The target is thiamine-phosphate synthase.

Target sequence: MDLKDCKIYLVTDEKACNGKDFYKCIEESIKGGIKIVQLREKNSSTKDFYEKALKVKKICKNYGALFIINDRLDIAQAVEADGVHLGQTDMPIEKARKILKNKFLIGATARNAKEAKKAELSGADYIGSGAIFGTNTKGNAKKLEMEDLKKIVNSVKIPVFAIGGINISNVSLLKNIGLQGICLVSGILSEKDCKKAVNIMLKNFI

Starting binder sequence: MEELLRALEELGRLYFKDMSEFRRSMEVAVEKVAEGDREYARARIERLQRLLVRAGRDNPEFDRVAEELLRALA

Here is the predicted structure of the unmutated complex.
Amino acid sequence: MDLKDCKIYLVTDEKACNGKDFYKCIEESIKGGIKIVQLREKNSSTKDFYEKALKVKKICKNYGALFIINDRLDIAQAVEADGVHLGQTDMPIEKARKILKNKFLIGATARNAKEAKKAELSGADYIGSGAIFGTNTKGNAKKLEMEDLKKIVNSVKIPVFAIGGINISNVSLLKNIGLQGICLVSGILSEKDCKKAVNIMLKNFI
Amino acid sequence: MEELLRALEELGRLYFKDMSEFRRSMEVAVEKVAEGDREYARARIERLQRLLVRAGRDNPEFDRVAEELLRALA
């Protein structure tokens, strides 16, 4: 699976599933068109995160989707994930690249062109930028203006994914600005039918 | 430097022309060398090596030339 084939990027949040089976939601989302999944576990023990990662990896492998671990390089290595995604307060990208070497994808959060450019130079393979629209998923996330998103996209040669508050009513605003794709959380996981939700979003983004 | 870059491009055409992402990344690397943007050029050459490793197509001859070019760009 190549990043250029990834248009809809699922970032997990178990609470967003609203009591539905977490793993089933992920599987149905992949069937709907998700090609890349990031497991994000902010309050799990290391052991619980590791065990969840094995289960999500198996689902991703069964469908040929890329599997990314949020933050935890050690868990990404232990389960042999496809990569890791790092925010501005996580392991510096340069150090993560030295630790992970060439096998792993590294994604980086960037909120401006300077951060995006530094991440690319340090060995990141893709950028995630947001929150582009309002969101309840990351309380207190600073909004990213559309013009700043465009500056980020134009500042790097690696793929850029937009995240934050993206839904059917606003996804068309993100077309034709050079994004590789969009990241979704509750816009997919909170839906009754995750597979259908992904399919609809994909059709409206392409 | 020019000779090393040409050698790297030729190896890319010889062994990896079927890899669209590799070809795009090589084009950017060539562009950044021509612009004198050494830091970006080094990052793009390192990316070429990563693309090959992830594809299971890492190649000792390519890596030898890439490492010489990286040193010349330091």
């Amino acid at each position: 699976m190549d990043l250029k084939d990834c248009k809809i990027y699922l970032v997990t949040d178990e609470k967003a599933c609203n009591g539905k089976d977490f793993y089933k939601c992920i599987e149905e989302s992949i069937k709907g068109g998700i090609k890349i999944v990031q497991l994000r576990e902010k309050n799990s023990s290391t052991k619980d995160f590791y065990e969840k990662a094995l289960k999500v990896k198996k689902i991703c492998k069964n469908y040929g989707a890329l599997f990314i671990i949020n933050d935890r390089l050690d868990i990404a290595q232990a389960v042999e994930a496809d990569g890791v995604h790092l925010g501005q307060t996580d392991m510096p990208i340069e150090k993560a690249r030295k630790i992970l070497k060439n096998k792993f994808l590294i994604g980086a959060t960037a909120r401006n062109a300077k951060e995006a450019k530094k991440a690319e130079l340090s060995g990141a393979d893709y950028i995630g930028s947001g929150a582009i629209f309002g969101t309840n998923t990351k309380g207190n996330a600073k909004k990213l203006e559309m013009e700043d998103l465009k500056k980020i996209v134009n500042s790097v040669k690696i793929p850029v994914f937009a995240i934050g508050g993206i839904n059917i009513s606003n996804v068309s605003l993100l077309k034709n600005i050079g994004l590789q794709g969009i990241c979704l959380v509750s816009g997919i996981l909170s839906e009754k039918d995750c597979k259908k939700a992904v399919n609809i979003m994909l059709k409206n983004f392409i | 430097m020019e000779e090393l870059l040409r050698a790297l491009e030729e190896l890319g055409r010889l062994y990896f022309k079927d890899m669209s992402e590799f070809r795009r990344s090589m084009e950017v690397a060539v562009e950044k060398v021509a612009e004198g943007d050494r830091e970006y050029a080094r990052a793009r050459i390192e990316r070429l090596q990563r693309l090959l490793v992830r594809a299971g197509r890492d190649n000792p001859e390519f890596d030898r030339v890439a490492e010489e070019l990286l040193r010349a760009l330091a």

Nothing here is measured; all structures and outcomes are computed predictions.

## Variant 1

Is the binder worse than its parent, the starting design, after S to E at position 20 and Y to R at position 40?

Prediction: Yes, it binds far worse.

Binder Y40, on helix 3, lies against target K117, E120 and L121 and hydrogen-bonds to E120 and the S155 backbone. Binder S20, on helix 2, only grazes target K4. Arginine may be repelled by target K117, but the variant cannot be placed reliably, so its contacts are unknown.

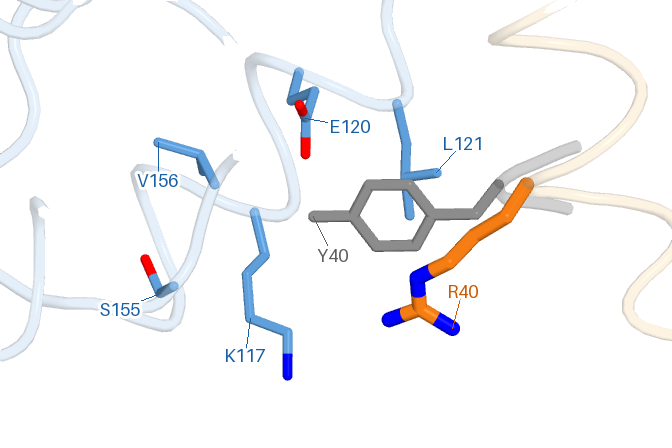
Y to R at position 40, with the old side chain gray, the new one orange and target residues, including K117, E120 and L121, blue. Dashes in these pictures mark polar contacts in a single prediction; a bond that most other predictions lack is treated as absent in the text.

## Variant 2

What do E to R at position 21 and R to Q at position 50 do to complex formation?

Prediction: Complex formation is strongly disfavoured.

Binder E21 sits near the like-charged target D2, so arginine looks reasonable there. Binder R50, though close to target R97, forms a salt bridge with target D125 that neutral glutamine cannot keep. That loss may dominate, although no dependable complex emerges to show it.

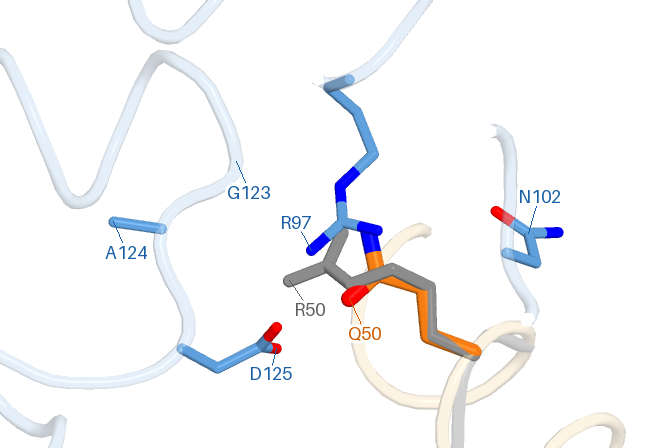
R to Q at position 50, overlaid on the parent's pose, with target R97, N102, G123 and D125.

## Variant 3

Is combining A to R at position 43 with R to K at position 47 affinity-enhancing, affinity-reducing or neutral?

Prediction: Strongly affinity-reducing.

Binder A43 rests against target L121, and binder R47 pairs with target D125. The new arrangement is uncertain. Arginine may crowd the leucine, while lysine keeps the positive charge but may lack the reach for the salt bridge.

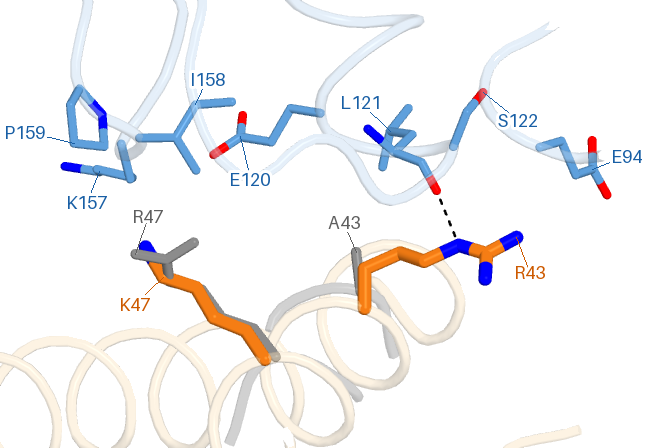
A to R at position 43 and R to K at position 47, with target E120, L121 and I158.

## Variant 4

How would A to N at position 43 and R to W at position 54 change engagement with the target?

Prediction: They weaken it greatly.

Binder R54 forms a salt bridge with target D82 and hydrogen-bonds to the backbone of target D82 and K103. Tryptophan removes that charge, and asparagine brings a polar group toward target L121. Either could hurt, and the modelled complex is too doubtful to separate them.

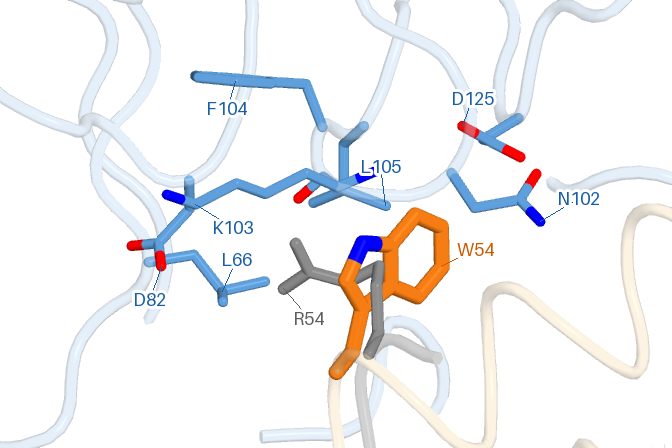
R to W at position 54, with target D82, K103 and L105.

## Variant 5

Do E to Y at position 39 and R to H at position 47 disrupt association with the target?

Prediction: Yes, severely.

Binder E39 touches target L121, where tyrosine adds bulk. Histidine is short and mostly neutral, so it probably cannot replace binder R47 opposite target D125. The variant finds no convincing position on the target.

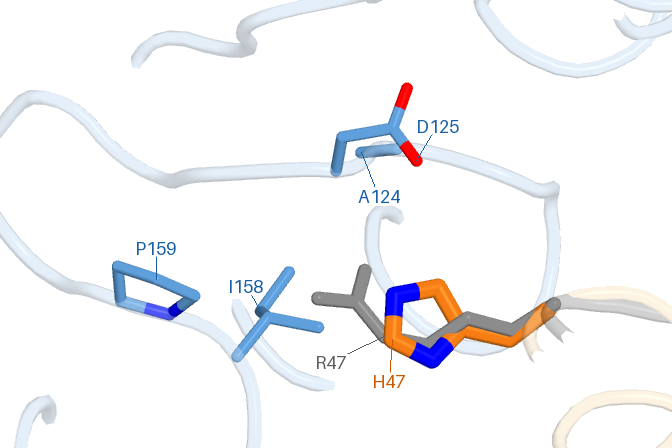
R to H at position 47, with target D125, I158 and P159.

## Variant 6

Plainly, do Y to H at position 15 and R to Y at position 44 help or harm binding?

Prediction: They help, and this variant becomes the parent.

Binder position 44 trades a salt bridge with target E120 for a hydrogen bond, and its new ring lies against target E120 and K157. Position 15, on helix 1, makes no lasting contact before or after, so the added packing is the likelier cause, though it is not isolated. The gain comes even though binder Y40 loses contact with target K117 and binder R54 loses its bridge to target D82.

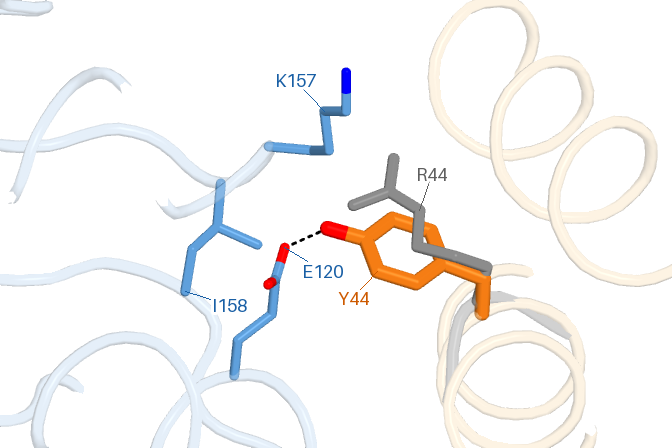
R to Y at position 44, with target E120, K157 and I158.

## Variant 7

Is the binder worse than its parent after S to A at position 20 and V to F at position 53?

Prediction: No, it binds about the same.

Alanine gives up the contact that binder S20 now makes with target K4. Binder F53 meets target N102 and K103, just as valine does, so the larger ring finds no new partner. Neither substitution is kept.

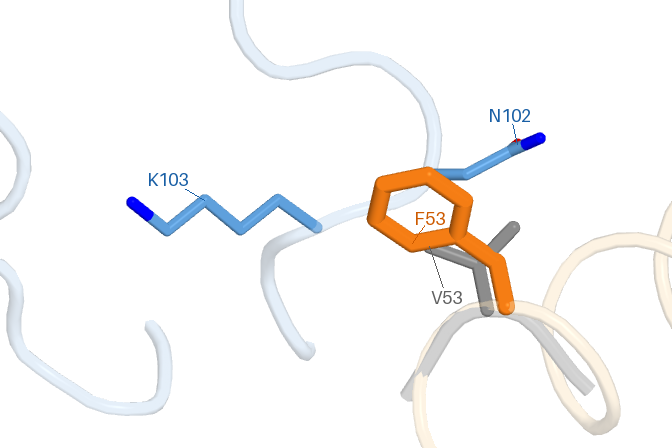
V to F at position 53, with target N102 and K103.

## Variant 8

What do A to V at position 43 and R to E at position 54 do to complex formation?

Prediction: It is heavily disfavoured.

Branched valine suits a helix less well than alanine and may crowd target L121. Binder R54 now rests on target K103 and L105, and glutamate there might be repelled by nearby target D82. No trustworthy structure is available to check either idea.

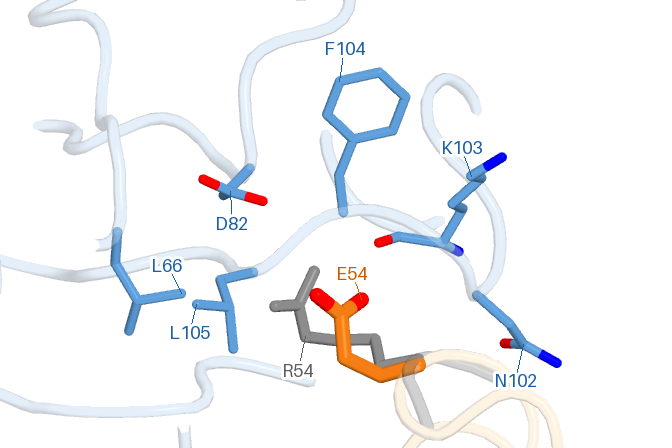
R to E at position 54, overlaid on the parent's pose, with target D82, K103 and L105.

## Variant 9

Is combining S to N at position 20 with A to P at position 43 affinity-enhancing, affinity-reducing or neutral?

Prediction: Sharply affinity-reducing.

Proline lacks the backbone hydrogen-bond donor a helix needs and may distort helix 3 where it meets target L121. Asparagine near target K4 seems the milder change, but the variant's contacts are unresolved.

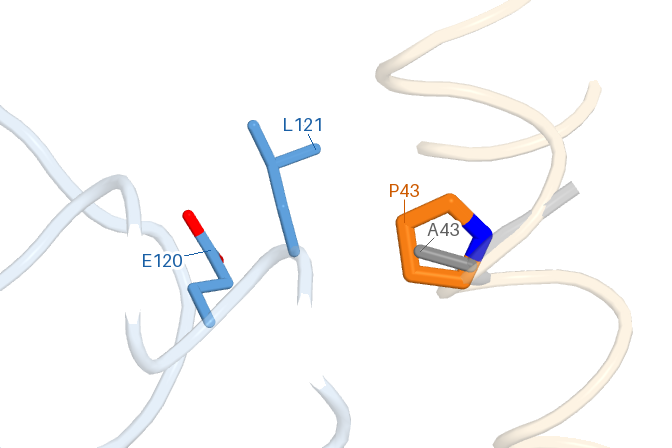
A to P at position 43, with target E120 and L121.

## Variant 10

How would R to H at position 50 and R to F at position 54 change engagement?

Prediction: They weaken it drastically.

Binder R50 lies along target R97, N102 and G123 while bridging to D125, and binder R54 covers target K103 and L105. Rigid, largely uncharged rings probably cannot mimic these flexible arginines. No clear binding mode remains.

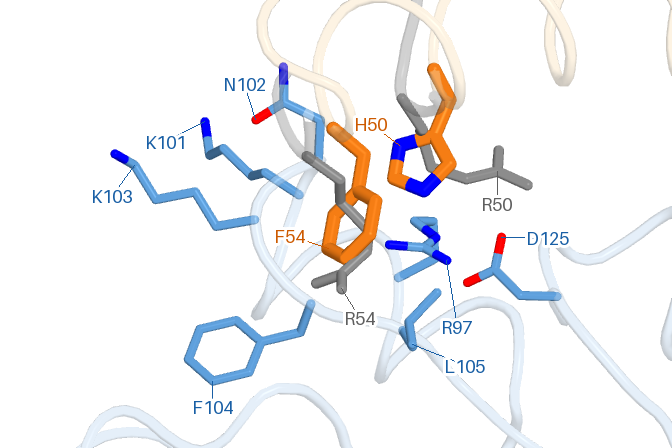
R to H at position 50 and R to F at position 54, with target R97, K103, L105 and D125.

## Variant 11

Do S to E at position 20 and Y to G at position 40 disrupt association?

Prediction: No, association is essentially unaffected, and the parent stays.

Glycine loses the tyrosine's hydrogen bond and packing with target E120 and only brushes target L121. Binder E20 gains a salt bridge with target K4, which may compensate. Variant 1 also carries E20, so its failure seems to reflect adding arginine more than losing tyrosine, although the parents differ.

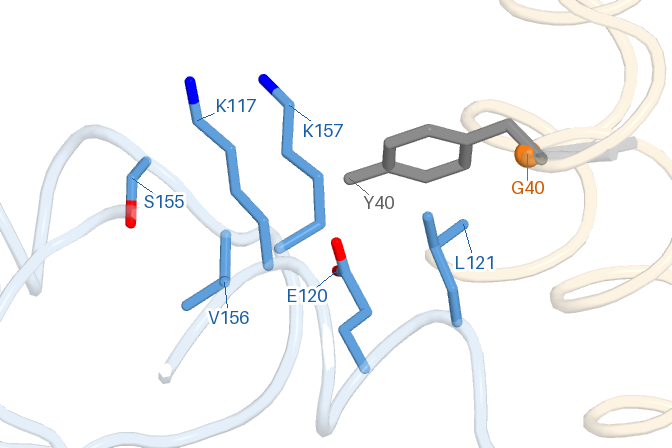
Y to G at position 40, with target K117, E120 and L121.

## Variant 12

Do E to R at position 21 and R to D at position 50 help or harm binding?

Prediction: They harm it badly.

Aspartate puts a negative charge where binder R50 pairs with target D125, plausibly turning attraction into repulsion. Any benefit from arginine near target D2 is insufficient, and the binder's placement becomes uncertain.

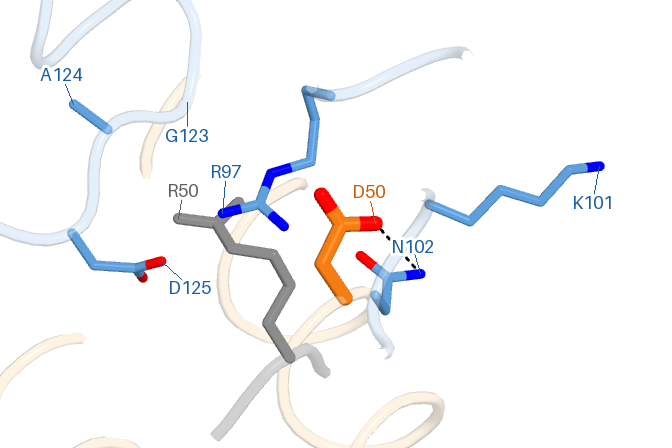
R to D at position 50, with target R97, N102 and D125.

## Variant 13

Is the binder worse than its parent after V to I at position 53 and R to E at position 54?

Prediction: Yes, it binds far worse.

Isoleucine is a small change beside target N102 and K103, where even phenylalanine appears tolerated. Without a reliable complex, suspicion falls on the charge reversal at binder position 54, shared with variant 8.

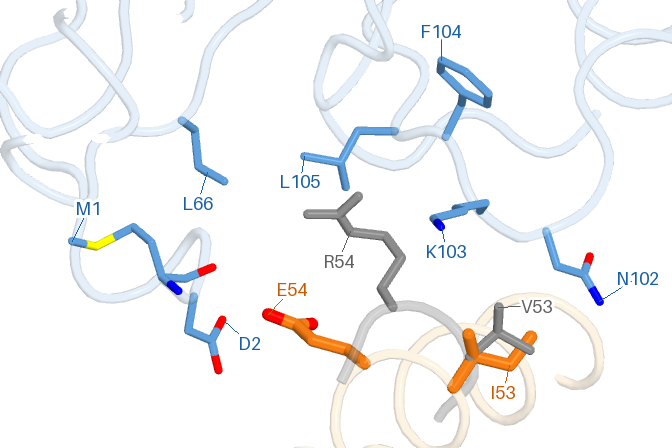
V to I at position 53 and R to E at position 54, overlaid on the parent's pose, with target N102, K103 and L105.

## Variant 14

What do R to L at position 50 and R to K at position 54 do to complex formation?

Prediction: It is strongly disfavoured.

Leucine offers packing but no charge for target D125, while lysine keeps a long, positive side chain by target K103 and L105. Losing the salt bridge seems the larger cost, though the new contacts cannot be established.

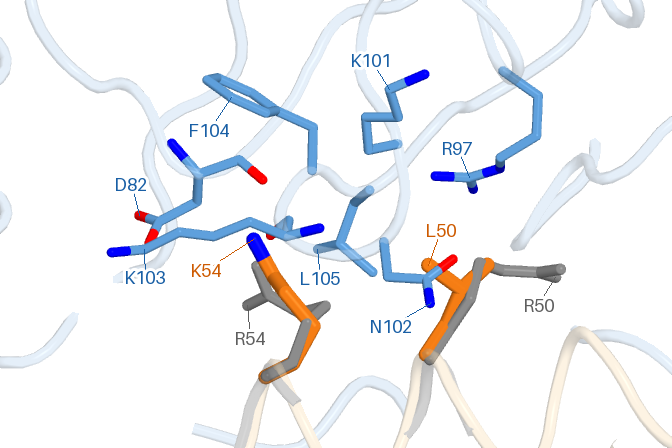
R to L at position 50 and R to K at position 54, overlaid on the parent's pose, with target R97, N102, K103 and L105.

## Variant 15

Is combining A to V at position 29 with D to E at position 58 affinity-enhancing, affinity-reducing or neutral?

Prediction: Affinity-enhancing, and this variant becomes the parent.

Neither binder position 29, on helix 2, nor position 58, in a loop, holds a consistent target contact before or after. The contacts do not explain the gain; an effect on the binder's own fold is possible.

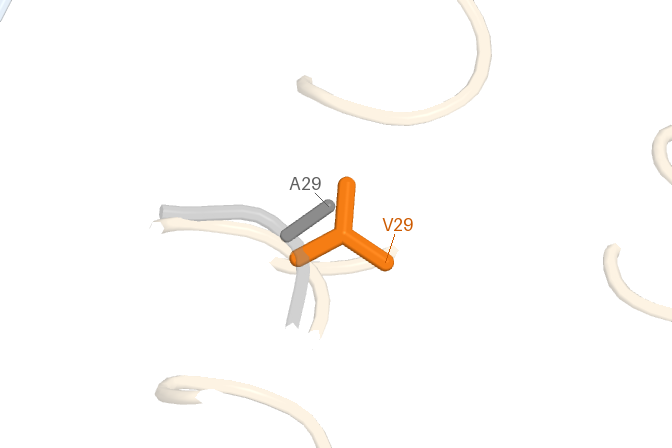
A to V at position 29, with no target residue near enough to draw.

## Variant 16

How would Y to F at position 40 and R to Q at position 50 change engagement?

Prediction: They weaken it greatly.

Phenylalanine lacks the hydroxyl for hydrogen bonding to target E120, and glutamine lacks the charge for target D125. The variant has no well-defined docking position. Since variant 11 manages without binder Y40, losing R50 is the likelier cause.

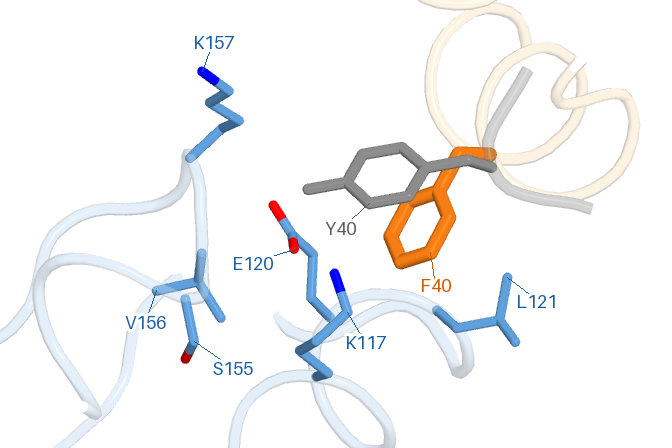
Y to F at position 40, with target E120, L121 and S155.

## Variant 17

Do E to R at position 21 and Y to F at position 44 disrupt association?

Prediction: Yes, severely.

Binder position 44 loses its hydrogen bond and packing with target E120, and position 21 loses its faint touch on target D2 and K4. The interface also shifts: binder V28 leaves target K157, and binder Y40 loses its hydrogen bond to target E120 and its contact with L121. New contacts, from binder D37 to target K117 and binder R47 to target I158, do not compensate. The Y44 hydroxyl may anchor this region, but every variant carrying R21 fares badly, so the cause stays open.

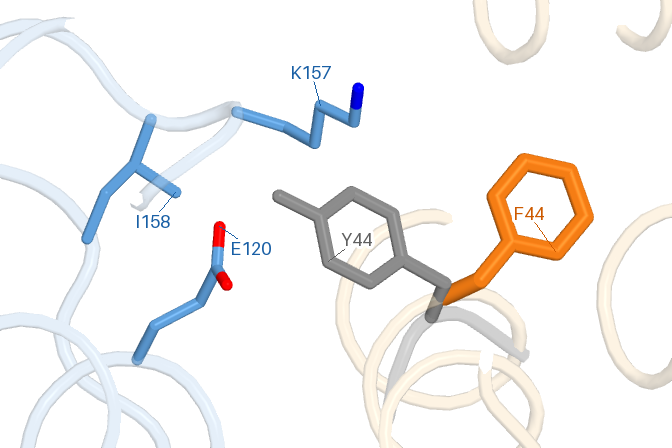
Y to F at position 44, with target E120, K157 and I158.

## Variant 18

Do Y to D at position 44 and R to E at position 54 help or harm binding?

Prediction: They harm it greatly.

Aspartate replaces the ring beside target E120 with a like charge, and glutamate again reverses the charge beside target K103 and L105. Both may contribute, but no credible complex is modelled.

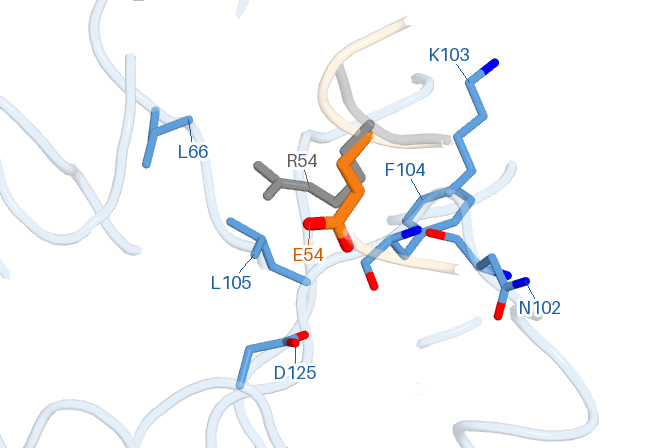
R to E at position 54, overlaid on the parent's pose, with target K103, L105 and D125.

## What the target wants

The best design is variant 15, predicted to bind far better than the start. It carries Y to H at position 15, A to V at position 29, R to Y at position 44 and D to E at position 58.

Final binder sequence: MEELLRALEELGRLHFKDMSEFRRSMEVVVEKVAEGDREYARAYIERLQRLLVRAGRENPEFDRVAEELLRALA

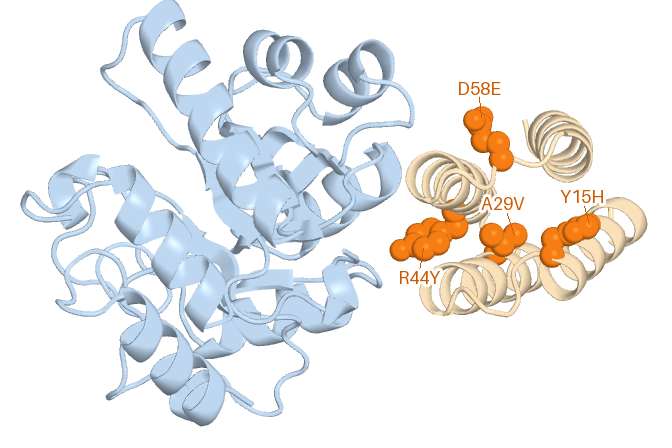
The final complex, with the target pale blue, the binder pale orange and the side chains that differ from the start as orange spheres.

Binder helix 3 carries most of the modelled interface, while V28 and E31 on helix 2 add packing and a salt bridge at target K157. Because the substitutions come in pairs, preferences at single positions are inferences.

The predictions favour arginines at binder positions 47 and 50 for target D125, and at 54 against target K103 and L105. They also favour a small alanine at 43 beside target L121, and a tyrosine at 44 that both packs against and hydrogen-bonds to target E120. Binder positions 20 and 53 look more tolerant, and Y40 appears dispensable when E20 is present. The predictions argue against replacing the three arginines, putting larger residues or proline at 43, placing acids at 44, 50 or 54, and introducing arginine at 21 or 40.